Our target is a DUF4406 domain-containing protein from Pseudomonadota. The site is mostly helical: an alanine-rich surface bordered by prolines and charged side chains.

Here is the target: MVVKRIYLAGPMSGLPEFNYPAFHAAAAVLRAQGYHVENPAENPQPACGTWQGYMRMSLCQIAACDCLYMLPGWRASRGARIEHGLALDLGLEVQDFGEVAGC

And here is our starting design, a 63-residue minibinder: MSPAAMREFARLALRFIRRPTSELIEALLALAERQGASPSDMRSIRLIRASYERFKRRRGEPR

Predicted complex (target, then binder):
């Protein structure tokens, strides 16, 4: 099994429809390259509808992934910072989308 | 799509992610169509467009 499982992390501003076009664009790129992508913009709304509900789903998905890809602007997002720290603590590969490619 | 086409697609997508515009979405679609993208890839690109249209409505004070 060589298919890398990637979770996309980035700013969503606490509501499910914010910044979704950026998440979908990133997922399209990675899927075209043959990766398996967990895209939180495609997640169903949790029953509670709360930020905590979205975060719980994200953390479960990240635990099953090999890599976390950070979208631009993630440093200003509390949720993305939490996901980033978790990925580092779990020993996942962490990449900034578009910042570390080809250096 | 070819490796060169995939690189160009990624470049356009990154530009869109940084500064969303309808122009960049259309460029992504045009590139994918020229390069014979799979039906799955075409669905993904249309998802970007659909999501961007919802995003624009939200910024325009949706109900």
């Amino acid at each position: 099994m060589v298919v890398k499982r990637i979770y996309l992390a980035g700013p969503m501003s606490g509501l499910p429809e914010f910044n979704y076009p950026a998440f979908h664009a990133a997922a399209a790129v990675l899927r075209a390259q043959g990766y398996h992508v967990e895209n939180p913009a495609e997640n169903p709304q949790p029953a509670c509808g709360t930020w905590q509900g979205y975060m719980r789903m994200s953390l479960c998905q990240i635990a099953a992934c090999d890599c976390l890809y950070m979208l631009p602007g993630w440093r200003a997002s509390r949720g993305a910072r939490i996901e980033h720290g978790l990925a580092l603590d779990l020993g996942l590969e962490v990449q900034d989308f578009g910042e570390v490619a080809g250096c | 799509m070819s490796p060169a086409a995939m690189r160009e697609f990624a470049r356009l997508a990154l530009r869109f992610i940084r500064r969303p515009t309808s122009e960049l979405i259309e460029a992504l679609l045009a590139l994918a169509e020229r390069q014979g993208a799979s039906p799955s890839d075409m669905r993904s690109i249309r998802l970007i467009r659909a999501s961007y249209e919802r995003f624009k409505r939200r910024r325009g004070e949706p109900r």

All the structures and binding effects that follow come from computation, with nothing measured.

On the binder's first helix, Phe9 lies against target Ala28 and Val29, Leu14 against target Phe97 and Gly98, and Phe16 and Ile17 around target Ala25. The third helix runs from target Ala28 past His24 and Pro21 to Glu17. Each variant is made from the best design so far, our working design, and compared with it.

## Ala10 to Val, Ala13 to Tyr, Ser51 to Met

For binding to the target, swapping Ala10 to Val, Ala13 to Tyr and Ser51 to Met is predicted to be very harmful. Beforehand, both alanines graze target Val29, and binder Ser51 rests on target Pro21. Afterwards, the binder has no reliable placement. All three side chains grow, so crowding is plausible, but we cannot single one out.

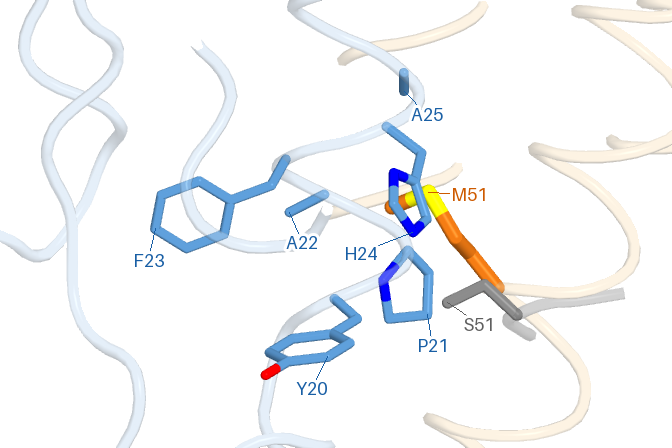
Ser51 to Met, overlaid on the earlier pose near target Tyr20, Pro21 and His24, with the old side chain gray, the new one orange and target residues blue. Here and below, any dashes link polar atoms that lie close in one sampled model; some don't hold up in repeat predictions, and the text doesn't count them.

## Pro20 to Met

When Pro20 to Met is introduced, the modelled complex is much weaker. This binder loop proline has no steady contact with the target, yet without it no convincing complex forms. Its rigid ring may shape the loop, or methionine may lack room here.

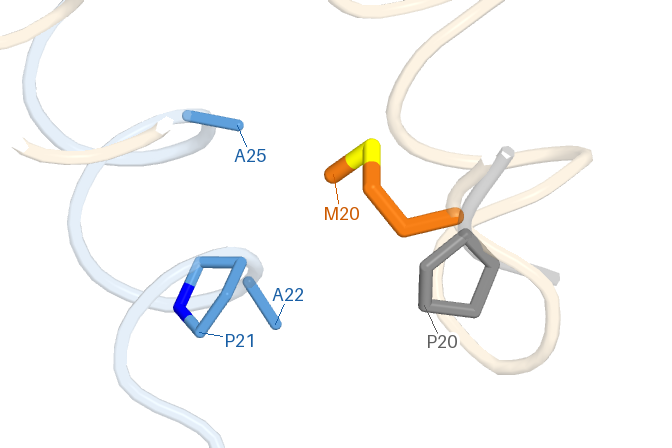
Pro20 to Met beside target Pro21, Ala22 and Ala25.

## Ile17 to Phe

The Ile17 to Phe variant loses a great deal of predicted affinity. The isoleucine nestles among target Ala22, Ala25, Ala26, Pro72 and Phe97, whereas the variant cannot be placed with confidence. Both side chains are hydrophobic, so the likely trouble is fitting a broad ring into that hollow.

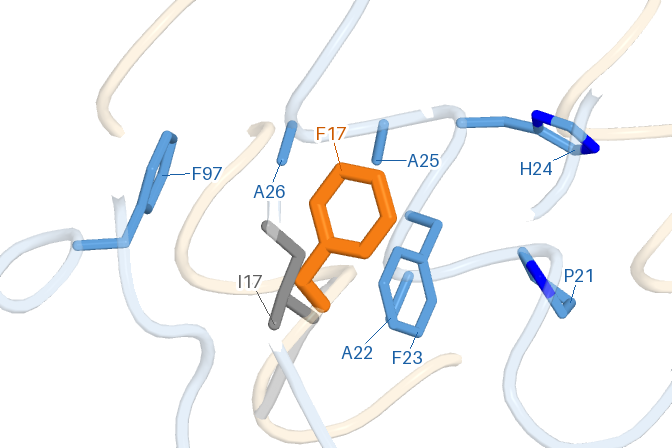
Ile17 to Phe, overlaid on the earlier pose near target Ala22, Ala25, Ala26 and Phe97.

## Ala10 to Val

Now take Ala10 to Val alone. This binder is expected to bind about as strongly as the working design. Where alanine only brushes target Val29, valine packs against Val29 and Gln33, and elsewhere binder Arg54 gains a salt bridge to target Glu17. Extra contacts, then, need not improve a design, and we keep the alanine.

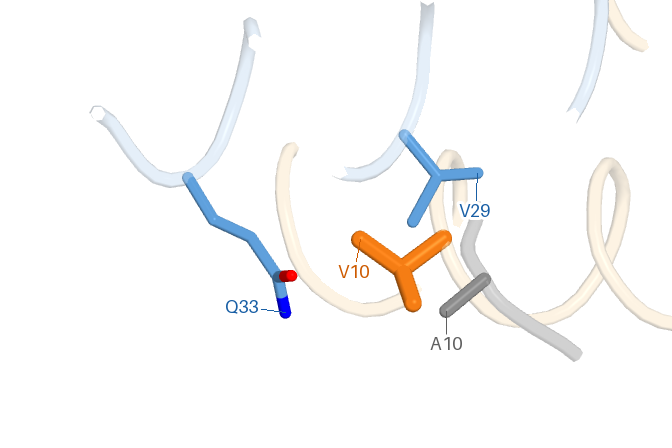
Ala10 to Val with target Val29 and Gln33.

## Asp41 to Asn, Leu47 to Glu, Arg58 to Tyr

After Asp41 to Asn, Leu47 to Glu and Arg58 to Tyr, the modelled interface is plausibly as stable as before. Along the third helix, position 41 still only skims the target, while 47 and 58 let go of target His24 and Glu17. Binder Tyr52 also leaves target Pro21, and binder Phe55 picks up target Pro16 and Glu17. These shifts may be minor or may cancel; none of the swaps is kept.

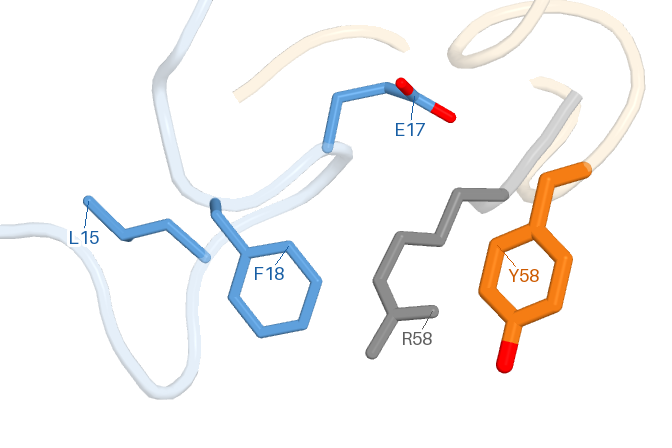
Arg58 to Tyr near target Leu15, Glu17 and Phe18.

## Phe55 to Met

For binding to the target, Phe55 to Met is computed to be beneficial. Late in the third helix, the ring touches only target Pro21; methionine reaches Pro16 and Glu17 too, and binder Arg54 pairs with that glutamate. A flexible chain probably follows this target loop better than a rigid ring. Met55 joins the working design.

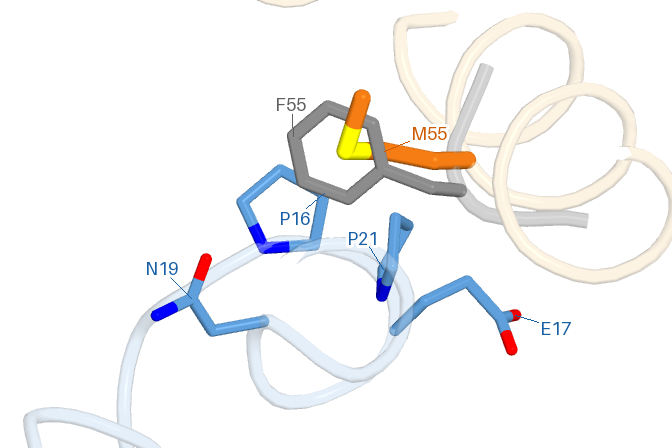
Phe55 to Met with target Pro16, Glu17, Asn19 and Pro21.

## Pro20 to Met, alongside Met55

When Pro20 to Met is introduced into this new working design, the predicted complex is again far weaker. The proline still has no lasting target contact, and the variant has no dependable pose, so the contacts do not explain the loss.

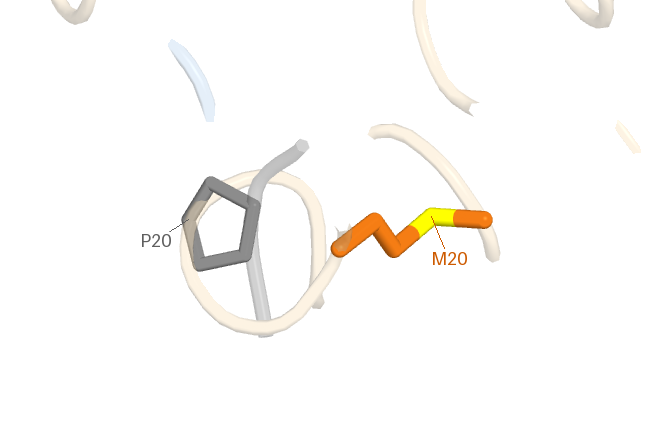
Pro20 to Met, overlaid on the earlier pose, with no target residue near enough to draw.

## Arg18 to Ala

The Arg18 to Ala variant roughly keeps its predicted affinity. This first-helix arginine only grazes target Pro72 and Gly98, and alanine reaches neither. The long side chain seems dispensable, but removing it brings no advantage, so it stays.

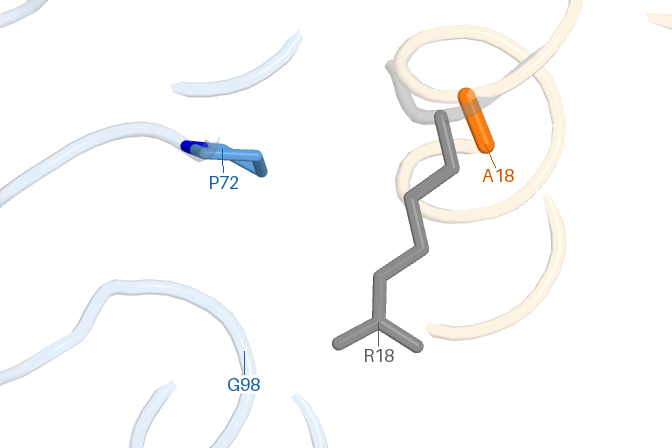
Arg18 to Ala near target Pro72 and Gly98.

## Ala10 to Thr, Phe16 to His, Tyr52 to Met

Next come Ala10 to Thr, Phe16 to His and Tyr52 to Met. This binder is predicted to bind far more weakly than the working design. There, Ala10 touches target Val29 and Ala101, and both aromatic rings lean on target Pro21; the variant finds no clear seat. A more polar histidine may suit that nonpolar patch poorly, though any of the swaps could be responsible.

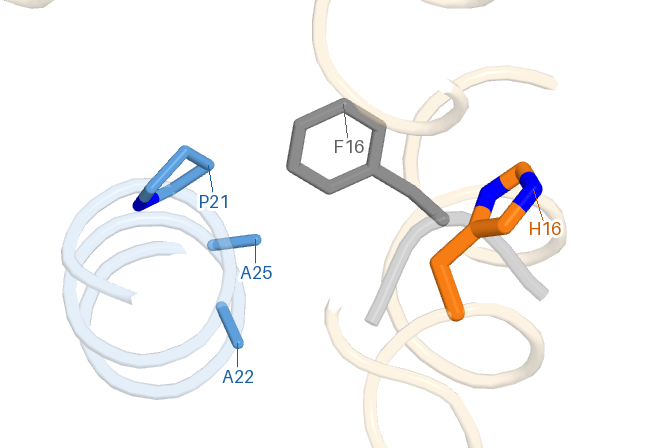
Phe16 to His beside target Pro21, Ala22 and Ala25.

## Arg54 to Lys

The computed interface after Arg54 to Lys is plausibly as stable as before. Lysine still lies against target Glu17 but gives up arginine's salt bridge. That pairing may be worth little, as is common where water competes for the charges. We stay with arginine.

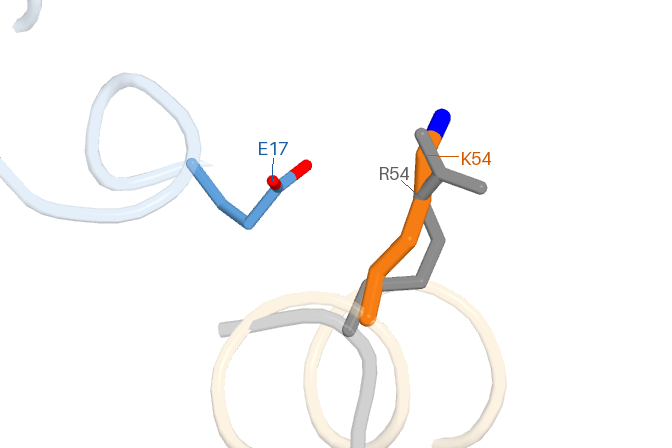
Arg54 to Lys with target Glu17.

## Phe9 to Ile

For binding, Phe9 to Ile is predicted to be harmful. The ring covers target Ala28 and Val29, and the shorter isoleucine holds neither. Even distant contacts go, including binder Leu47 on target His24 and the salt bridge from binder Arg58 to target Glu17, suggesting that the ring helps seat the whole binder.

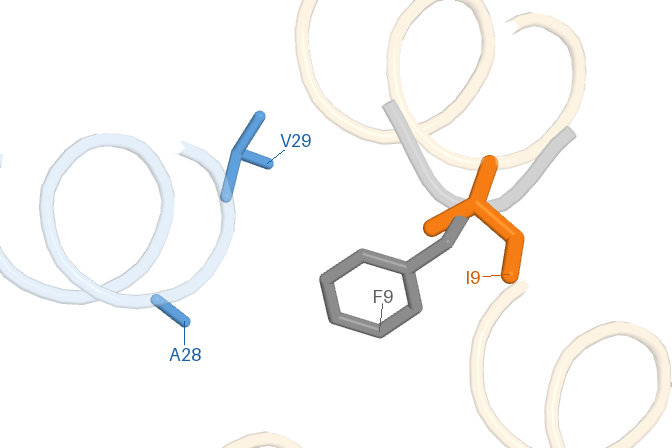
Phe9 to Ile near target Ala28 and Val29.

## Phe9 to Leu

When Phe9 to Leu is introduced, the modelled complex is also weaker. Leucine retains target Val29 but misses Ala28. Since leucine suits helices well, the two results together point to the ring's reach and flat surface, and Phe9 stays.

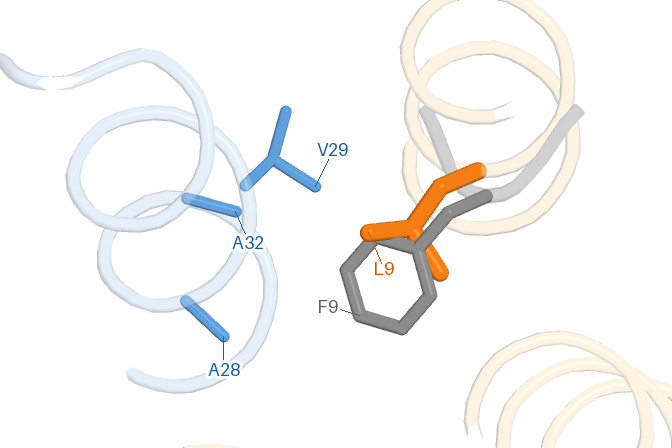
Phe9 to Leu with target Ala28, Val29 and Ala32.

## Asp41 to Val

The Asp41 to Val variant gains a great deal of predicted affinity. Aspartate makes no steady contact, while valine packs against target Arg31 and Ala32. Binder Phe9 now reaches that alanine too, and binder Ser44 hydrogen-bonds to target Arg31, although binder Arg43 brings a like charge close.

You might expect an acid to suit a spot near arginine. But arginine's stem and alanine's methyl group offer nonpolar surface, which valine probably covers better than aspartate or the earlier asparagine. We carry Val41 forward.

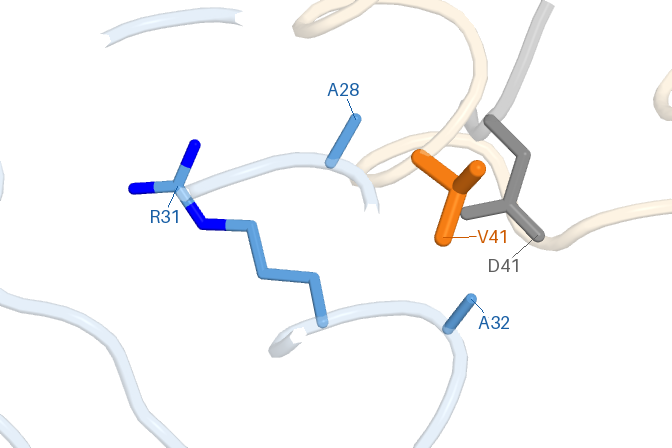
Asp41 to Val with target Ala28, Arg31 and Ala32.

## Pro20 to Met, Ile48 to Gly, Arg59 to Tyr

Now consider Pro20 to Met, Ile48 to Gly and Arg59 to Tyr. This binder is expected to bind more strongly than the working design. Met20 gives the loop a foothold on target Pro21 and Ala22, and Tyr59 rests on target Pro16, which arginine only brushed. Gly48 gives up isoleucine's packing on target His24 and Ala25.

Remember that Met20 fared badly twice as a single swap. Perhaps shrinking position 48 makes room for it, but Val41 and Tyr59 are also new since then, and nothing isolates the cause. All three swaps are kept.

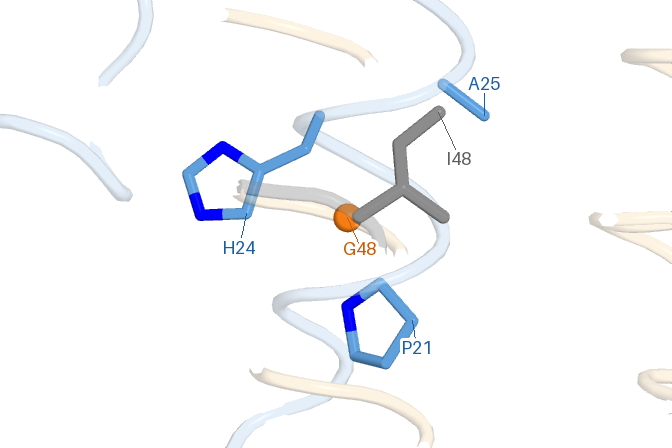
Ile48 to Gly beside target Pro21, His24 and Ala25.

## Gly48 to Ala

After Gly48 to Ala, the predicted interface is plausibly as stable as before. Glycine hardly meets the target, and the added methyl restores packing on target His24 and Ala25. Either small residue seems acceptable, and the working design retains glycine.

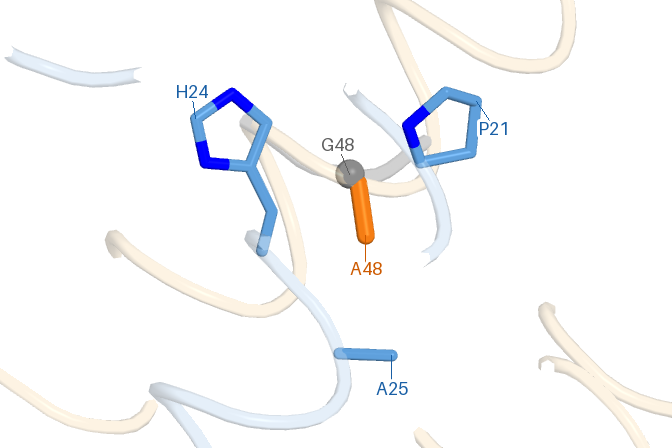
Gly48 to Ala beside target Pro21, His24 and Ala25.

## Ile45 to Met

For binding, Ile45 to Met is computed to be very harmful. This third-helix isoleucine only skims target Ala28, yet the variant has no trustworthy pose. So slight a contact explains little; the swap may disturb the binder's own core.

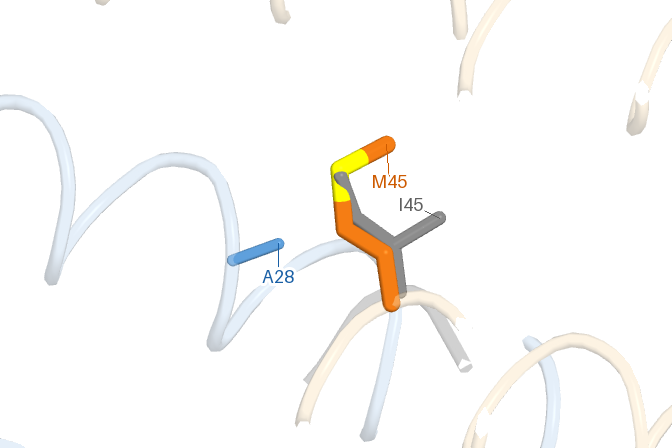
Ile45 to Met, overlaid on the earlier pose near target Ala28.

## Tyr52 to Asn

When Tyr52 to Asn is introduced, the predicted complex is much weaker. Tyrosine lies on target Pro21, and with small, polar asparagine the binder's placement becomes uncertain. Earlier variants lost that contact without apparent cost, so the ring may also support the binder's fold.

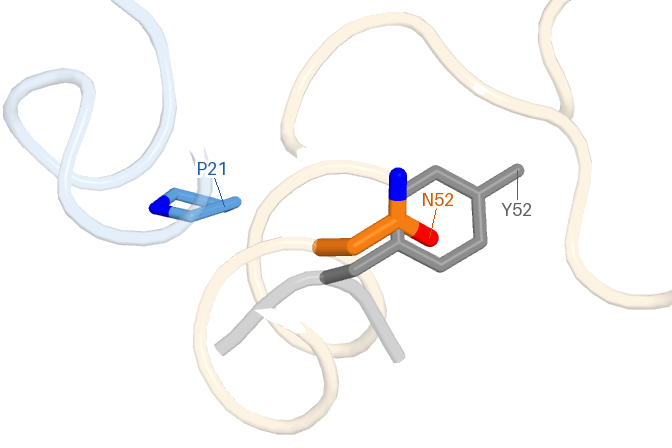
Tyr52 to Asn, overlaid on the earlier pose near target Pro21.

## What this target wants

Our best design carries Pro20 to Met, Asp41 to Val, Ile48 to Gly, Phe55 to Met and Arg59 to Tyr, and is predicted to bind far better than the start.

Here is its sequence: MSPAAMREFARLALRFIRRMTSELIEALLALAERQGASPSVMRSIRLGRASYERMKRRYGEPR

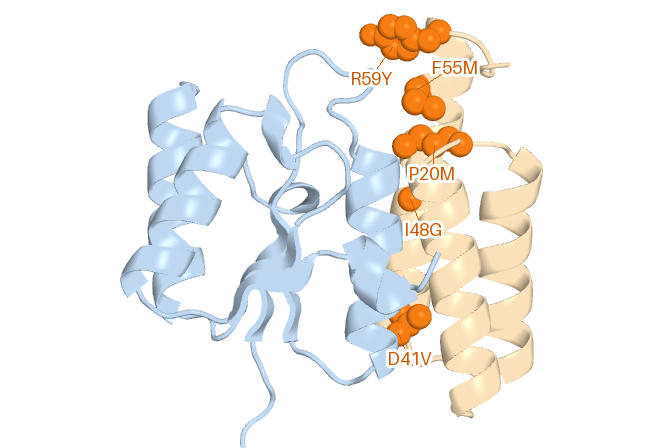
The whole final complex, with the target pale blue, the binder pale orange and side chains that differ from the start as orange spheres.

The predictions favor closely fitted nonpolar side chains along the target's alanine-rich helix: a phenylalanine ring at binder position 9, isoleucine at 17 with Leu14 and Phe16 alongside, and valine at 41. For the target loop at Pro16 and Glu17, they favor flexible methionine at binder position 55. Met20 is supported only in company with Val41, a small residue at 48 and Tyr59. Binder Arg18 and the Arg54 salt bridge appear to matter little.

On the binder, the predictions argue against smaller aliphatic residues at 9, a bulky ring at 17, and methionine at 20 on its own. They also favor keeping Ile45 and Tyr52, whose modest target contacts understate the expected cost of the swaps tried there.